User: A glutamate on a short helix of my target, a DUF2442 domain-containing protein, lies where CDR1 and CDR2 of a nanobody meet it. What holds this interface together?

Target: MIRPADVEARDGYRIWLRYSDGTMGEIDLSHLAGRGVFKAWNKRAFFETVHVSEVGAIAWGEDLELCPDALYMQLTGKSVEEVMPGARTLIADA

Starting nanobody: QVQLVESGGGLVQPGRSLRLSCAASGYILSGRAVAWYRQAPGKQRELVASIGREDDTYYADSVKGRFTISRDNGKNTVYLQMNSLKPEDTAVYYCNVGSRGYWGQGTQVTVSS

Folding the sequences together gives this model.
Amino acid sequence: MIRPADVEARDGYRIWLRYSDGTMGEIDLSHLAGRGVFKAWNKRAFFETVHVSEVGAIAWGEDLELCPDALYMQLTGKSVEEVMPGARTLIADA
Amino acid sequence: QVQLVESGGGLVQPGRSLRLSCAASGYILSGRAVAWYRQAPGKQRELVASIGREDDTYYADSVKGRFTISRDNGKNTVYLQMNSLKPEDTAVYYCNVGSRGYWGQGTQVTVSS
């Protein structure tokens, strides 16, 4: 299963990511900045706490998280079906 | 091989001070964001303070005005100066540099009469 291996804050609201399959690159999160809970990113030292959590999420501080699979799809252009092979089956069973 | 070693914890009376150290080997802390977290028994781990790449700082409201995070350029070390300690500051303190899985053993701080 593909999981984030490393994350670093970059200038602005960009983060660099590396995944267990060797995929890496930067994602610009500025479209979220200033909205709701993401107002916390206005404190630069808080934004720079970004890390991979114990459960494999991309997290800032203790409670602010983004889904690592969503970020992987954004980096690679892959679909949900390509990243999560059982996703269509789960949806169809509902 | 990257290692982060927390030290400086202990048992102290309320109102006293401690300075925690986070020393790194195999990794240069200068120019990197470093954060202190703490976890008390039965509670979730919480962010305490961070120092950014340009030495700007962030503090949780519960410690603002009492704790100071800093770094020493020559010793590859980040500090947490903890003044006016209270029983509610009792926890294991961990440092983190945004690397996956690096929560060493931590350093225990106990504030008690």

Reply: The complexes here are models, so every structure and outcome is predicted, not measured. Numbering runs sequentially along each chain, not by an antibody scheme.

That glutamate is target E48. Binder A33 rests against it and binder R53 forms a salt bridge with it. Nearby, binder S50 and D56 hydrogen-bond to the backbone of target A45, while binder L47 and Y58 lie against target F46.

User: Binder G98, in CDR3, only grazes target V50 and H51. What does G98D do?

Reply: It ranks far worse than the start, with no reliable binding pose. There may be too little room for a charged side chain.

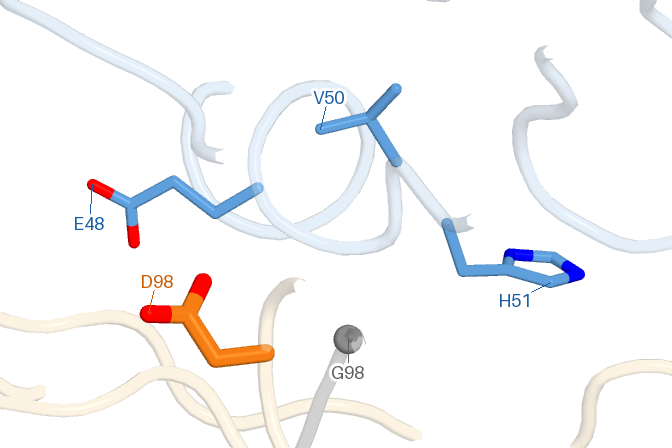
G98D near target E48, V50 and H51, with the old residue gray, the new one orange and target residues blue. The close-ups each come from a single predicted structure, whose polar contacts are dashed; the text counts only contacts that most of the models share.

User: And the uncharged G98M, at the same lightly touching glycine?

Reply: The modelled interface deteriorates sharply, and the binder has no dependable placement. Charge alone therefore seems not to be the problem; crowding or altered loop shape could explain both variants.

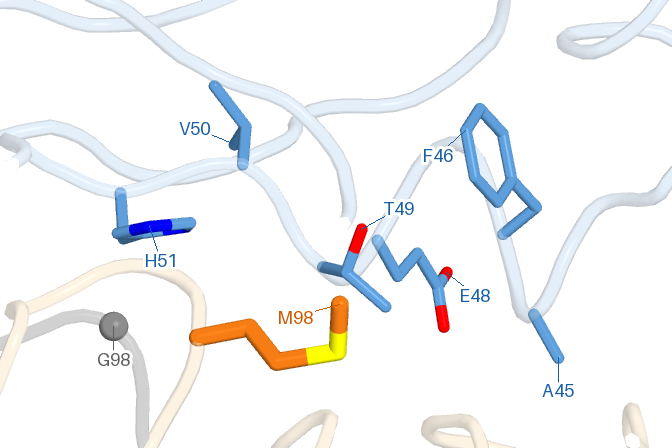
G98M laid onto the earlier pose, near target T49, V50 and H51.

User: Binder R100, also in CDR3, has no lasting contact with the target. How does R100K fare?

Reply: It ranks better and becomes the best design so far. K100 forms a salt bridge with target E8, perhaps because the shorter side chain places its charge more suitably. Elsewhere, binder E46 no longer sits near the like-charged target E62, and binder R53 loses a hydrogen bond to the backbone of target A9.

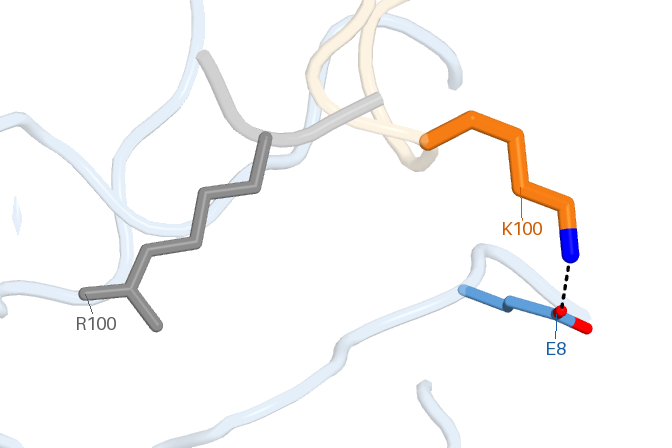
R100K and target E8, with the old binder laid onto the new pose.

User: What about R53N+G98L? Binder R53, in CDR2, lies against target E48 and hydrogen-bonds to it through its own backbone, while G98 brushes target T49, V50 and H51.

Reply: This variant badly underperforms the R100K design in silico. No convincing pose emerges. Asparagine lacks arginine's reach and charge, and leucine adds bulk, so either could be responsible.

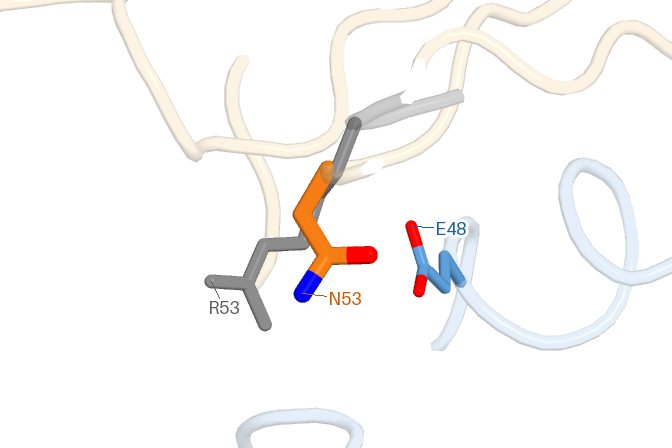
R53N beside target E48.

User: Binder D56, in CDR2, bonds to the backbone of target A45 but sits near the like-charged target E48, and binder S99, in CDR3, touches target E8. What happens with D56L+S99E?

Reply: It ranks far worse, without a trustworthy pose. Leucine cannot make aspartate's side-chain hydrogen bond, and glutamate may repel target E8, but the two effects cannot be separated.

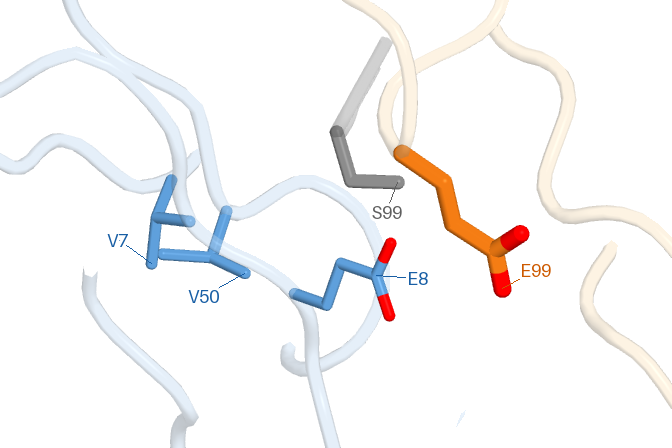
S99E laid onto the earlier pose, near target V7, E8 and V50.

User: Suppose S99G simply removes the side chain that touches target E8?

Reply: The variant ranks worse, so S99 stays. G99 makes a backbone-to-backbone hydrogen bond with target V50, and binder Y37 and L47 gain hydrogen bonds to target G61 and E62, respectively. However, binder K100 loses its salt bridge. That loss, or a floppier loop, may outweigh the gains.

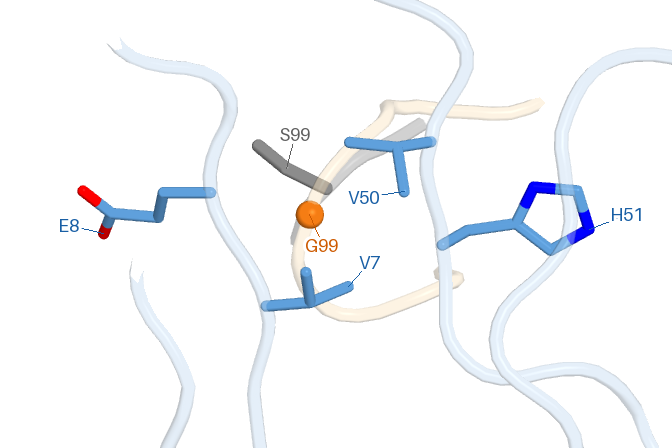
S99G among target V7, E8, V50 and H51.

User: Binder Y58, in CDR2, lies across target K43, A45 and F46, and binder K100 pairs with target E8. What does Y58E+K100N give?

Reply: The modelled interface deteriorates severely, leaving the binder's position in doubt. Glutamate replaces a broad ring with a charge, and asparagine cannot form a salt bridge. Either change, or both, may be to blame.

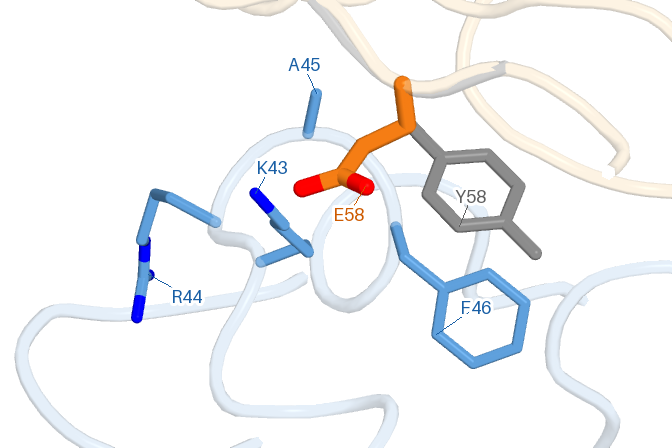
Y58E laid onto the earlier pose, near target K43, A45 and F46.

User: How about R32K+G98P? Binder R32, in CDR1, has no consistent target contact, and G98 skims target T49, V50 and H51.

Reply: The modelled interface improves, and both mutations join R100K in the best design so far. P98 settles against target T49, while K32 still has no steady partner. Binder Y37 and R53 gain hydrogen bonds to the backbones of target G61 and A9, though binder S99 and K100 let go of target E8. Compact proline may fit the space and stiffen CDR3, but its contribution is not isolated from that of R32K.

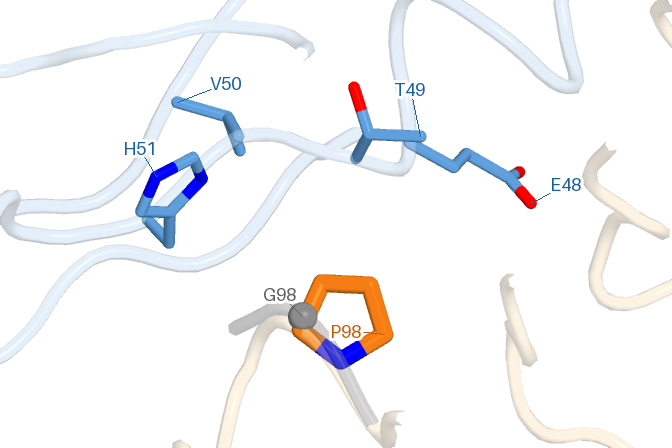
G98P beside target E48, T49, V50 and H51.

User: With binder P98 against target T49, what does P98Y do?

Reply: It ranks far worse, and the pose becomes uncertain. The aromatic ring is probably too large, and proline's backbone constraint is gone.

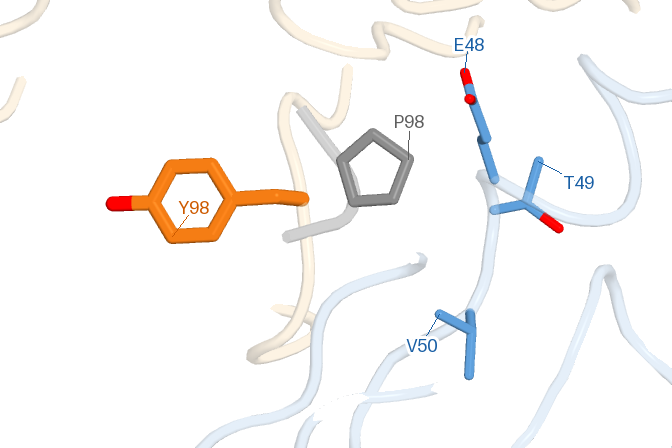
P98Y near target E48, T49 and V50.

User: And G52H+P98I? Binder G52, in CDR2, lightly touches target A45 and E48, and P98 contacts target T49.

Reply: The pair underperforms heavily in silico and finds no reliable placement. Histidine could crowd the target helix, or isoleucine could disturb CDR3.

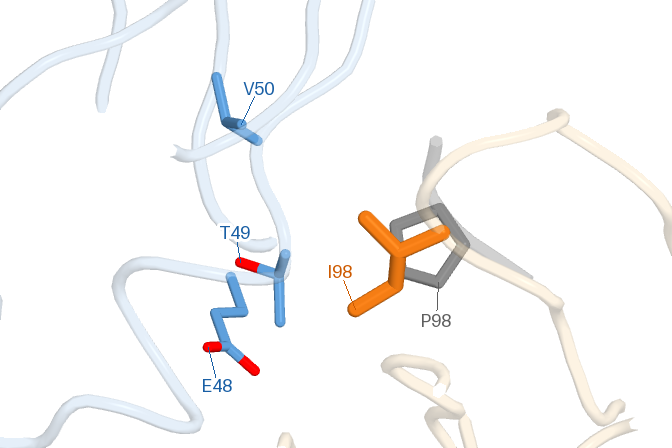
P98I laid onto the earlier pose, near target E48, T49 and V50.

User: Binder S50, in CDR2, sits against target A45 and hydrogen-bonds to its backbone. What is the effect of S50D?

Reply: The variant ranks far worse, and no credible pose remains. Serine's hydroxyl can donate a hydrogen bond to a backbone carbonyl, which a charged aspartate cannot. The mutation probably also presses a larger, negative group against the helix.

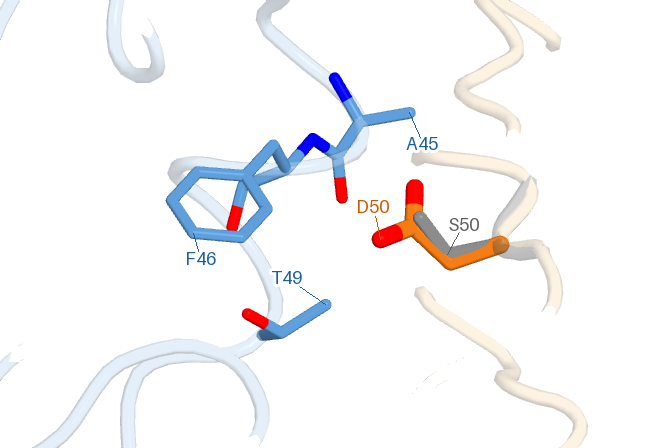
S50D laid onto the earlier pose, near target A45, F46 and T49.

User: What about I51L+Y58W? Binder I51, in CDR2, just reaches target A45, while Y58 covers target K43, A45 and F46.

Reply: The modelled interface deteriorates greatly, with no settled arrangement of the two proteins. Both mutations look conservative, but the bigger ring may fit less well, or leucine may shift CDR2.

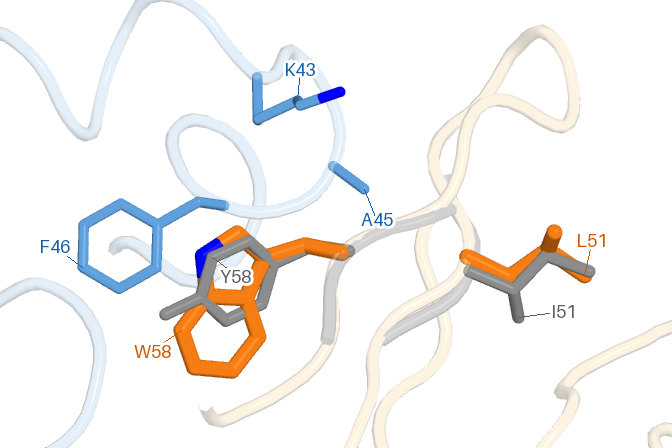
I51L+Y58W with target K43, A45 and F46.

User: And Y58W+P98S, which changes that same tyrosine along with the proline on target T49?

Reply: It ranks far worse than the best design so far. W58 still lies against target K43, A45 and F46, and S98 still meets target T49, though binder Y37 loses its hydrogen bond to target G61. These contacts do little to explain so large a drop, and neither mutation can be singled out.

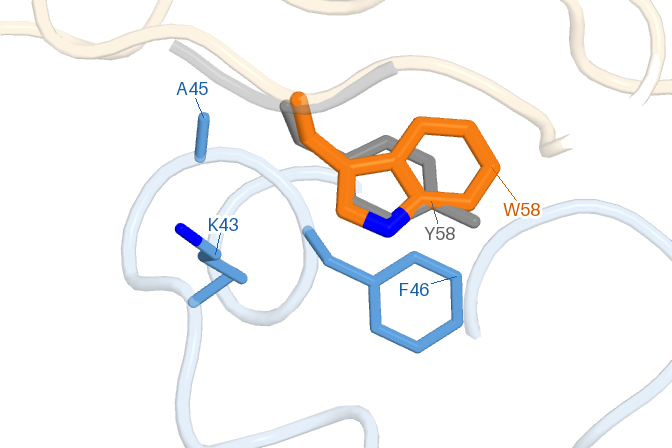
Y58W beside target K43, A45 and F46.

User: Y58I+P98L puts branched hydrophobic side chains at those same two contacts. How does it do?

Reply: It underperforms by a wide margin in silico and lacks a dependable pose. Isoleucine may cover the helix less well than a flat ring, while leucine may be too bulky beside target T49.

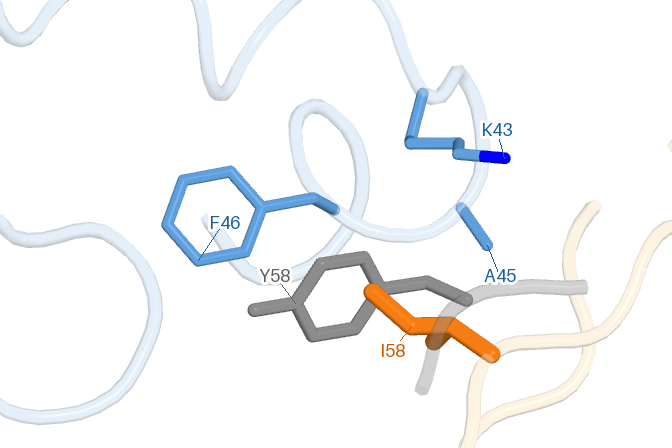
Y58I beside target K43, A45 and F46.

User: Binder R53 currently forms a salt bridge with target E48 and bonds to the backbone of target A9, while binder D56 bonds to the backbone of target A45. What happens with R53H+D56W?

Reply: This pair ranks far worse. H53 touches and hydrogen-bonds to target E48, but the salt bridge and the bond to target A9 are gone, and W56 only grazes target A45. Binder R45 also loses its salt bridge with target E54, and binder S50 its packing against target A45. The lost polar contacts plausibly explain the drop, though each mutation's share is unknown.

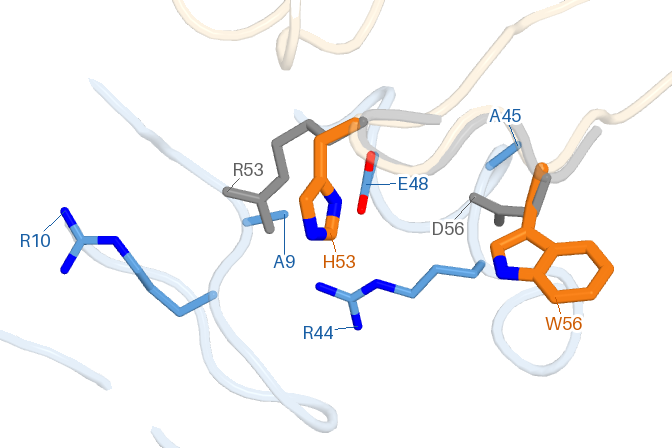
R53H+D56W near target A9, R44, A45 and E48.

User: What does Y58I do alone, replacing the ring on target K43, A45 and F46?

Reply: The modelled interface deteriorates sharply, and the binder cannot be placed with confidence. This mutation is thus enough on its own to cause a large drop. Hydrophobicity apparently does not suffice here; tyrosine's shape and reach probably matter.

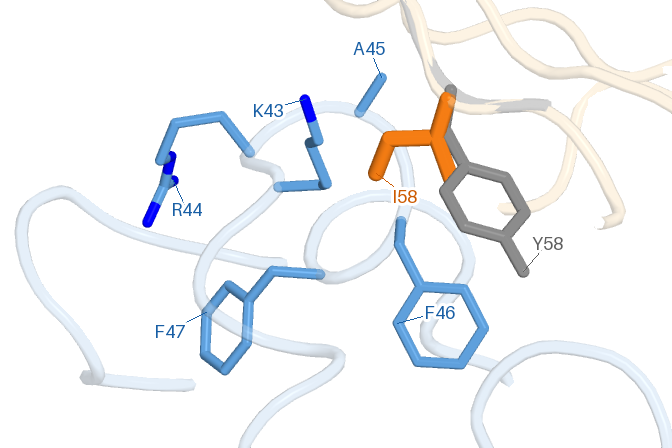
Y58I laid onto the earlier pose, near target K43, A45 and F46.

User: Which design is best overall, and what does this target want from a binder?

Reply: The best is R32K+G98P+R100K. It far outperforms the start in silico, with a moderately confident predicted interface.

Final nanobody: QVQLVESGGGLVQPGRSLRLSCAASGYILSGKAVAWYRQAPGKQRELVASIGREDDTYYADSVKGRFTISRDNGKNTVYLQMNSLKPEDTAVYYCNVPSKGYWGQGTQVTVSS

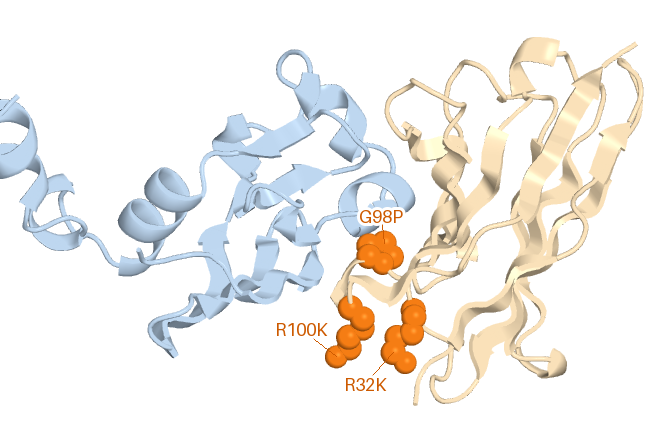
The whole final complex, with the target pale blue, the binder pale orange and the side chains of R32K+G98P+R100K as orange spheres.

The predictions favor a binder that fits closely around the target helix from R44 to T49, largely through CDR2 and the framework. In CDR2, they favor tyrosine at binder position 58 over target K43, A45 and F46, and a small hydroxyl at 50 for the backbone of target A45. Binder R53 pairs its positive charge with target E48, and binder D56 adds a hydrogen bond to target A45, although neither is mutated alone.

The framework extends this surface, with binder L47 on target F46 and T49, Y37 on target G61, Q44 bonding to target D63 and R45 pairing with target E54. No variant tests these positions, or binder A33 against target E48.

In CDR3, the predictions favor compact proline at 98, at least alongside K32, and serine over glycine at 99. Lysine ranks better than arginine at 100, although its salt bridge is absent from the final model. They argue against bulky side chains at 98, aspartate at 50 or 98, and replacing the tyrosine at 58.